Side-chain replacements in a minibinder against a carboxylic ester hydrolase

The target was a carboxylic ester hydrolase.

Target sequence: MPPYLPTPEELDQMNNEWVEPYDPENAPKNIEYGIYETTVRGQGTQGSYWYHLPPGYNTNTTQNYPVLIWLHGGMSRASQGAGAVEMYRAAMDAGKMPPTIIALPQALPVGWYLNSIDGKFPIEDVVIQNFIPHIDSTFRTNGKRGIEGFSMGGYGAAHLGFRYSELFHGVSPIAPAILPSPG

Starting binder sequence: MRLKDVKSPEDSARFFKELLKEQREEIKKALKSGAKTVTLTLKRADMTKTMSREEAEKELMELEAAVKMGYIP

In silico complex, binder last:
């Protein structure tokens, strides 16, 4: 049975959900919730994200870490990435991947990480101009950054990683070379 | 435009919008059969993509929504 196309009202409501609802009783246990300023959308506007701090982050207080940005799929939310985080954390614990901050911004359900033509939904600009600087100012980052995602988010990772290649050092979901270019 | 022709950030943005338009058109074409698995060819990226019929229908809905909401033409 094919999935139905949401109504214009449903799409408009979904496409204004820059903040994923937080319910601590049902939140994934392996990621933490955060809010940041989305000033590209205007002063006082906010978006949500989740994050996972690598092993040793709280004890090695002078260590800076690479960042992996994880982009959620269509009709979904940033918490979709909890399973990917679990996989990446297991890889860190096994020594197959360096300790890495994983950051998962809430985008919109159907924008494919693009700016809408009329400018009303500037998803690309929010991620690049607001989210990434927020992560760098909030956490101990080392300037190395990878990007990847699921389905629509995989498209987003390719698009943003290619267009803003000076900001990224790899598009690699499980590769041991998250920090260097995957080529 | 093809991926190999992308020379600038501006080219990249246009390329990815054109790729989504191609993907939408190829899914529509592939779904006209009754097959349980569909394969589409994305010439702009020199790749093929195989997915279940259910995955293709969901992705088409997401692309149609993106058109309706003004992200792609």

All structures and effects on binding described here were computed, and are best read as plausible estimates rather than measurements.

The first step, Lys17Ser in the binder's first helix, left predicted binding unchanged. The lysine had rested against target Leu114, whereas the short serine only grazed target Tyr155, so the original contact seemed dispensable. Lys17 was retained.

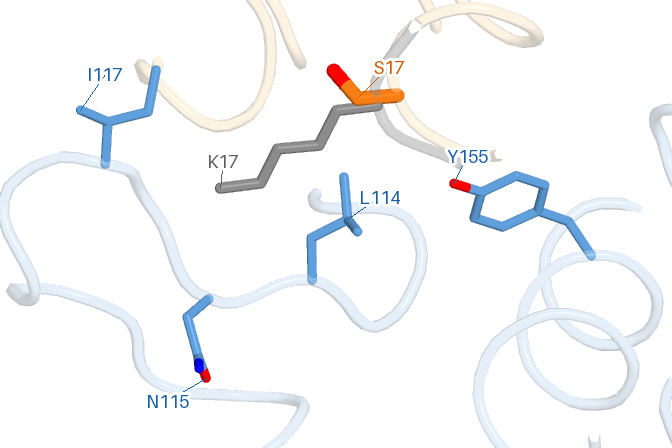
Lys17Ser near target Leu114 and Tyr155, with the old side chain in gray, the new one in orange and target residues in blue. The close-ups each come from a single predicted structure, whose polar contacts are dashed; the text counts only contacts that most of the models share.

Lys17Met, at the same position, was predicted to be harmless. Methionine also left target Leu114 and merely brushed Ile117, while binder Ser12 gained hydrogen bonding to target His159. Charged, polar and nonpolar residues thus served about equally at position 17, and the starting sequence stood.

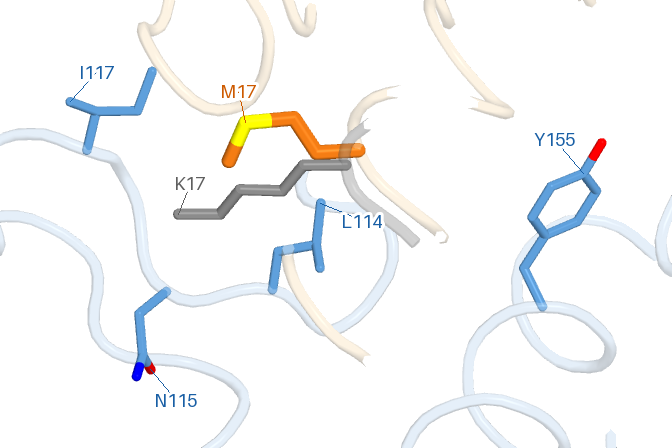
Lys17Met near target Leu114 and Ile117.

With Glu57Lys+Lys68Arg, both in the second helix, predicted affinity held level. Lys57 lost the glutamate's packing against target Pro2 and Pro3, and Arg68 kept target Leu11 but released Leu5. Even a charge reversal was tolerated beside the target's N-terminal segment, though neither replacement was adopted.

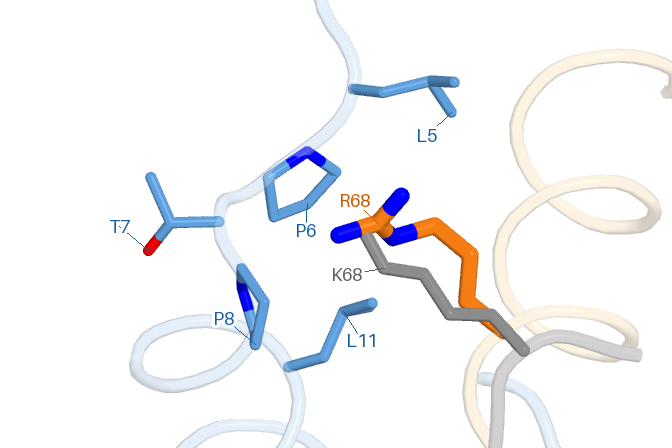
Lys68Arg near target Leu5 and Leu11.

Phe16Ala, in the first helix, made little difference to predicted binding and was not kept. The ring had lain against target Tyr155, Ala158, His159 and Phe162. Alanine preserved only the His159 packing and a backbone hydrogen bond to Tyr155. The contacts did not explain why losing so much surface cost so little.

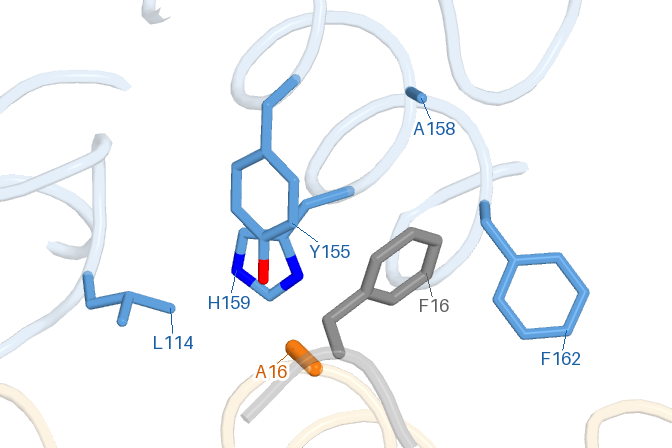
Phe16Ala beside target Tyr155, Ala158, His159 and Phe162.

Glu62Gln reduced predicted binding and was rejected. From the second helix, the glutamate had packed against target Gly74, Met75 and Trp112, with its backbone hydrogen-bonded to Trp112. The glutamine variant could not be placed reliably on the target. Since the two side chains are similar in size, charge may have mattered, although no salt bridge pointed to this.

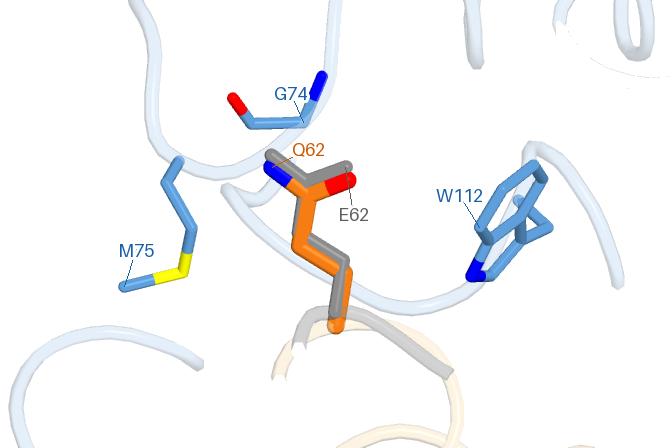
Glu62Gln beside target Gly74, Met75 and Trp112.

Lys68Glu was predicted to be neutral, so the lysine stayed. Like arginine, glutamate held on to target Leu11 and lost Leu5. The indifference to charge suggested that this position touched the target through the hydrocarbon part of its side chain.

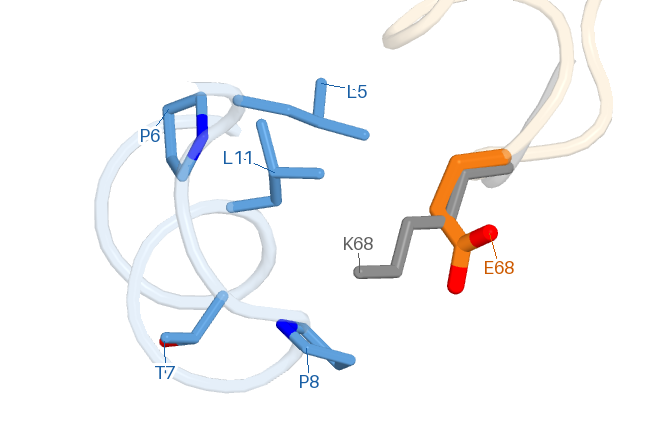
Lys68Glu near target Leu5 and Leu11.

Predicted affinity fell sharply with Ala65Phe+Ala66Val, and the pair was discarded. In the second helix, Ala65 had nestled against target Leu11 and Val110, and Ala66 had skimmed target Val110 and Trp112. The variant had no dependable binding pose. Crowding was a likely cause, but it could not be assigned to either replacement alone.

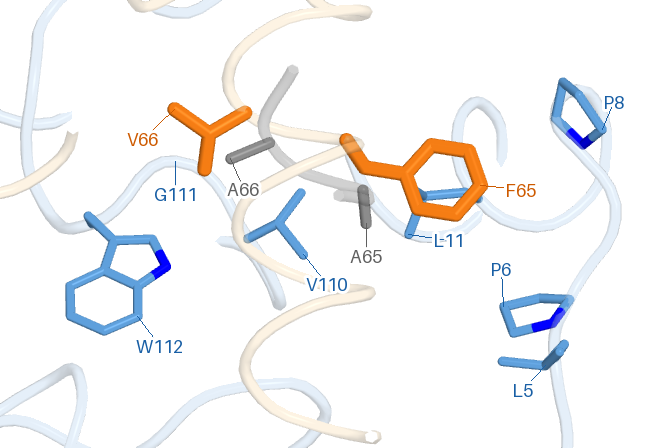
Ala65Phe+Ala66Val near target Leu11, Val110 and Trp112.

Ala13Leu+Tyr71Phe greatly improved predicted binding, giving a new best design so far. Leu13, in the first helix, lay against target Arg163 as the alanine had, but with a larger nonpolar side chain. In the binder's C-terminal loop, Phe71 gave up the tyrosine's hydrogen bond to target Asn15 while staying among Gly111, Leu114, Ser116, Phe121 and Ile123 and adding Asn115. That largely hydrophobic pocket may have suited a ring without a hydroxyl, although the two replacements were never tested separately.

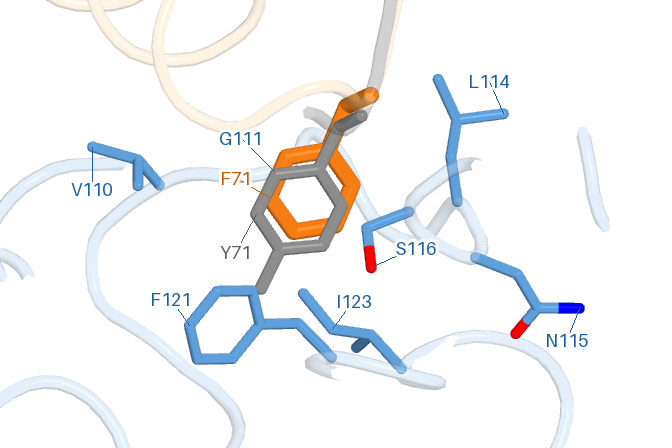
Tyr71Phe among target Gly111, Leu114, Asn115, Phe121 and Ile123.

Leu3Ile, in the binder's N-terminal loop, was predicted to be helpful and was carried forward. Leucine had by then been only just in reach of target Phe162, whereas isoleucine packed against it, perhaps because its branching fitted the ring better. Binder Lys49 also gained a hydrogen bond to target Tyr155, so the benefit may have been partly indirect.

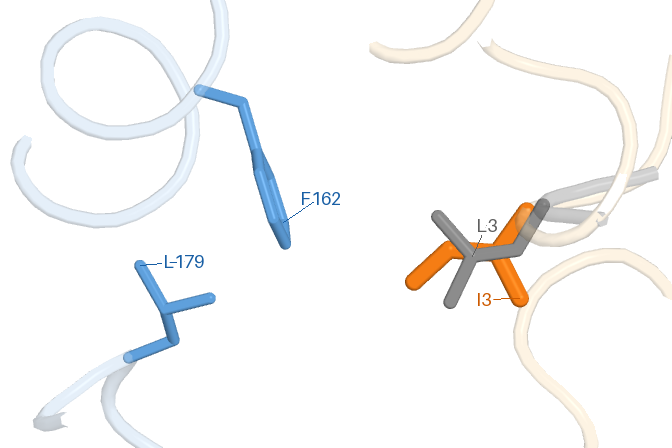
Leu3Ile near target Phe162 and Leu179.

Predicted affinity rose with Met47Ile+Lys68Met, and both entered the best design so far. On the binder's second strand, Met47 had made no lasting contact, but Ile47 reached target Ile178 and Leu179. Met68 kept target Leu5 and Leu11 and added Pro8. Each set a nonpolar side chain against a nonpolar patch, and either could have contributed.

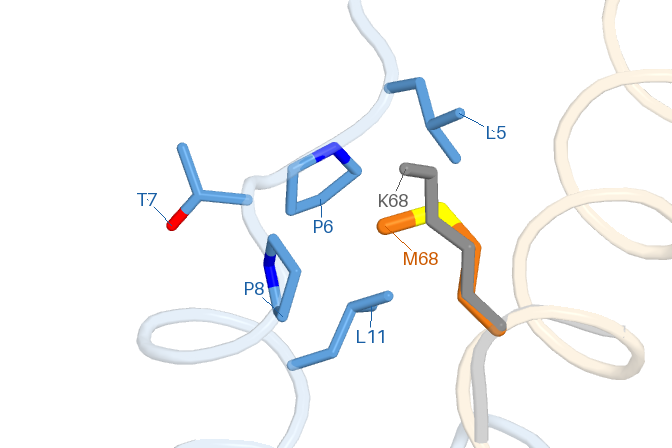
Lys68Met near target Leu5, Pro8 and Leu11.

Lys49Gln, on the same strand, left predicted affinity about where it was and was not adopted. Glutamine maintained the hydrogen bond to target Tyr155 but lost the packing on Ile178. A neutral polar group appeared to serve as well as a charged one.

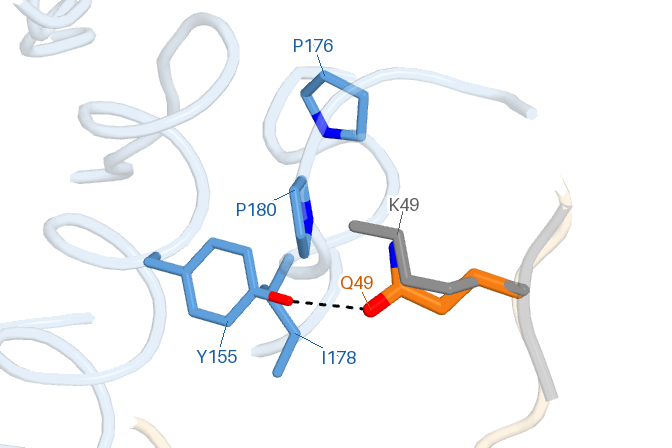
Lys49Gln near target Tyr155 and Ile178.

Ala66Asp was predicted to be harmful, and alanine remained. Where alanine had lightly touched target Val110 and Trp112, aspartate formed hydrogen bonds to Trp112 and the Gly111 backbone. However, the binder shifted, losing its hydrogen bonds to target Arg163 and the contact between its Ile3 and target Phe162. The new bonds probably did not repay this displacement and the cost of stripping water from a carboxylate.

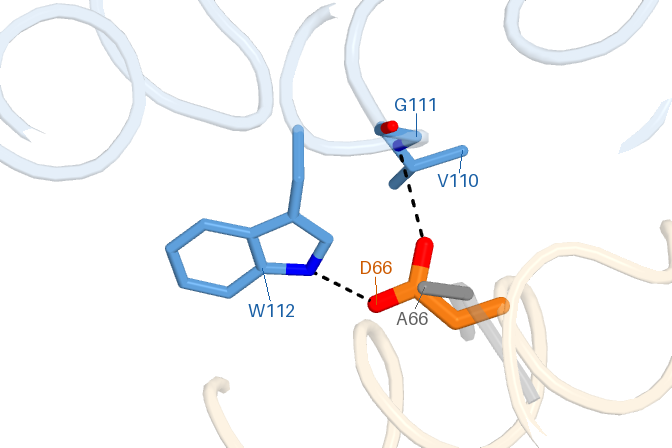
Ala66Asp beside target Val110, Gly111 and Trp112.

Predicted binding was essentially unchanged by Met68Glu, so methionine was kept. Glutamate retained target Pro8 and Leu11 but not Leu5, and binder Ile47 lost contact with target Ile178 and Leu179. This cast doubt on whether either Met68 or the Ile47 packing was needed for the earlier gain.

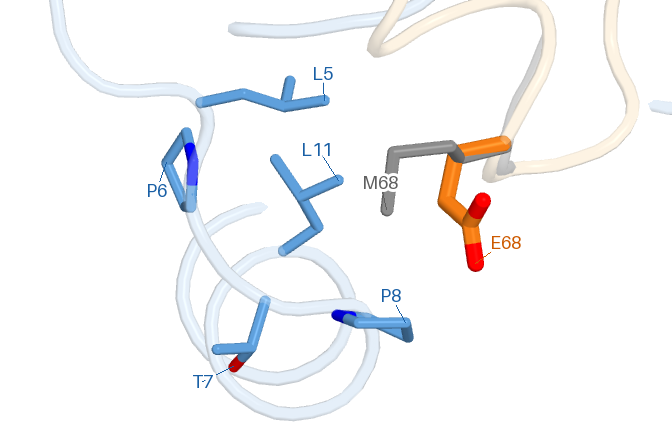
Met68Glu near target Leu5, Pro8 and Leu11.

Lys49Ile+Ala65Ile strongly reduced predicted binding and was dropped. Ile49 could not reproduce the lysine's hydrogen bond to target Tyr155 and made no stable contact. Ile65 stayed on target Val110 but exchanged Leu11 for Pro6. Either the lost polar group or added bulk could have been responsible, and bulk at position 65 would also fit the result with Ala65Phe+Ala66Val.

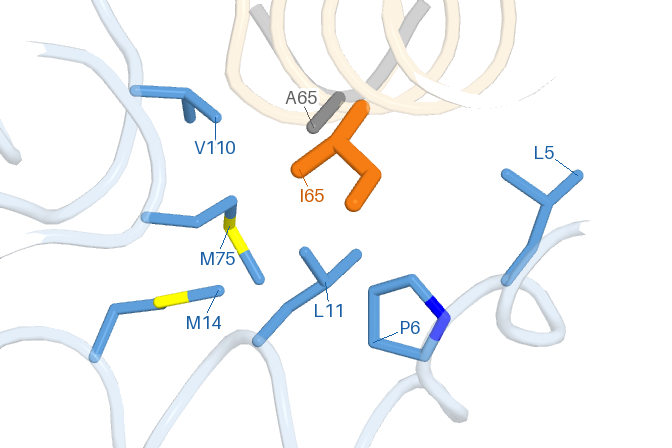
Ala65Ile near target Pro6, Leu11 and Val110.

Gln23Met, in the first helix, raised predicted affinity and became part of the best design so far. Glutamine had both touched and hydrogen-bonded to target Tyr155. Methionine gave up the bond but packed against Tyr155 and Trp112 together, suggesting that a flexible, sulfur-containing chain suited these aromatic rings better than an amide. Binder Val6 and Ser12 also settled against target Phe162.

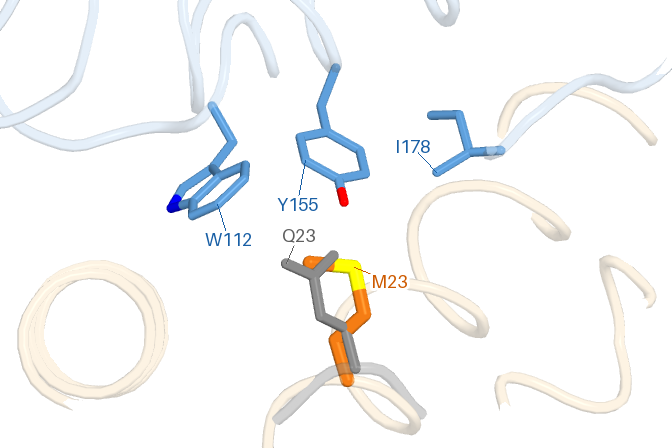
Gln23Met beside target Trp112 and Tyr155.

With Phe16Val+Met61Tyr, predicted affinity fell steeply, and neither replacement was kept. Val16 retained target His159 but lost Leu114 and Tyr155. In the second helix, Met61 had touched target Pro3, Leu5 and Met75, whereas Tyr61 abandoned Met75 and lay along the target from Met1 to Leu5. The earlier tolerance of Phe16Ala cast suspicion on the tyrosine, but valine is shaped differently and the surrounding design had since changed.

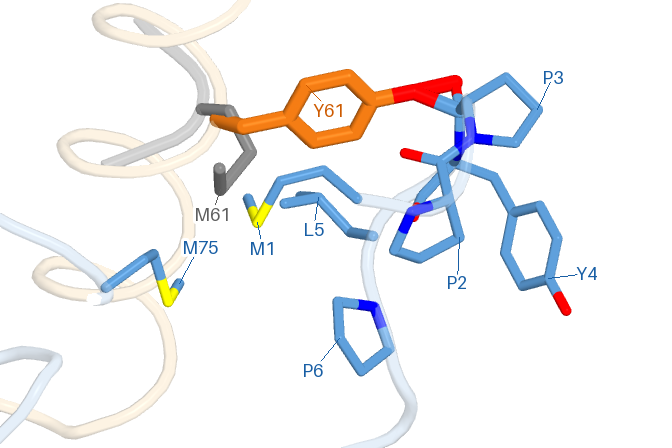
Met61Tyr near target Met1 to Leu5 and Met75.

The best design overall carried Leu3Ile+Ala13Leu+Gln23Met+Met47Ile+Lys68Met+Tyr71Phe. Its predicted binding was much improved over the start, and its interface was modelled with confidence. In that model, Ile3 rested on target Leu179, and Ile47 made no steady contact.

Final binder sequence: MRIKDVKSPEDSLRFFKELLKEMREEIKKALKSGAKTVTLTLKRADITKTMSREEAEKELMELEAAVMMGFIP

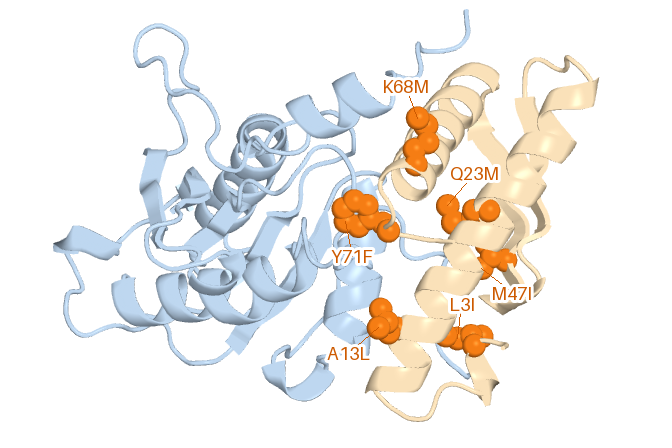
The final complex, with the target in pale blue, the binder in pale orange and side chains that differ from the start as orange spheres.

Taken together, the predictions favored nonpolar side chains fitted closely to the target's aromatic and aliphatic surfaces. Binder Met23 spanned target Trp112 and Tyr155, and Ile3 was preferred to leucine near target Phe162 and Leu179. The largest predicted gain came jointly from Leu13 against target Arg163 and Phe71 in the pocket lined by target Leu114, Phe121 and Ile123. The models also favored keeping binder Glu62 beside target Gly74 and Trp112 and, less certainly, small residues at 65 and 66, methionine at 61 and a hydrogen-bonding side chain at 49 for target Tyr155. Binder positions 17 and 68 tolerated varied chemistry. The predictions argued against glutamine at 62, aspartate at 66 and the combinations that added bulk at 61 or 65, and an extra hydrogen bond was no guarantee of better predicted binding.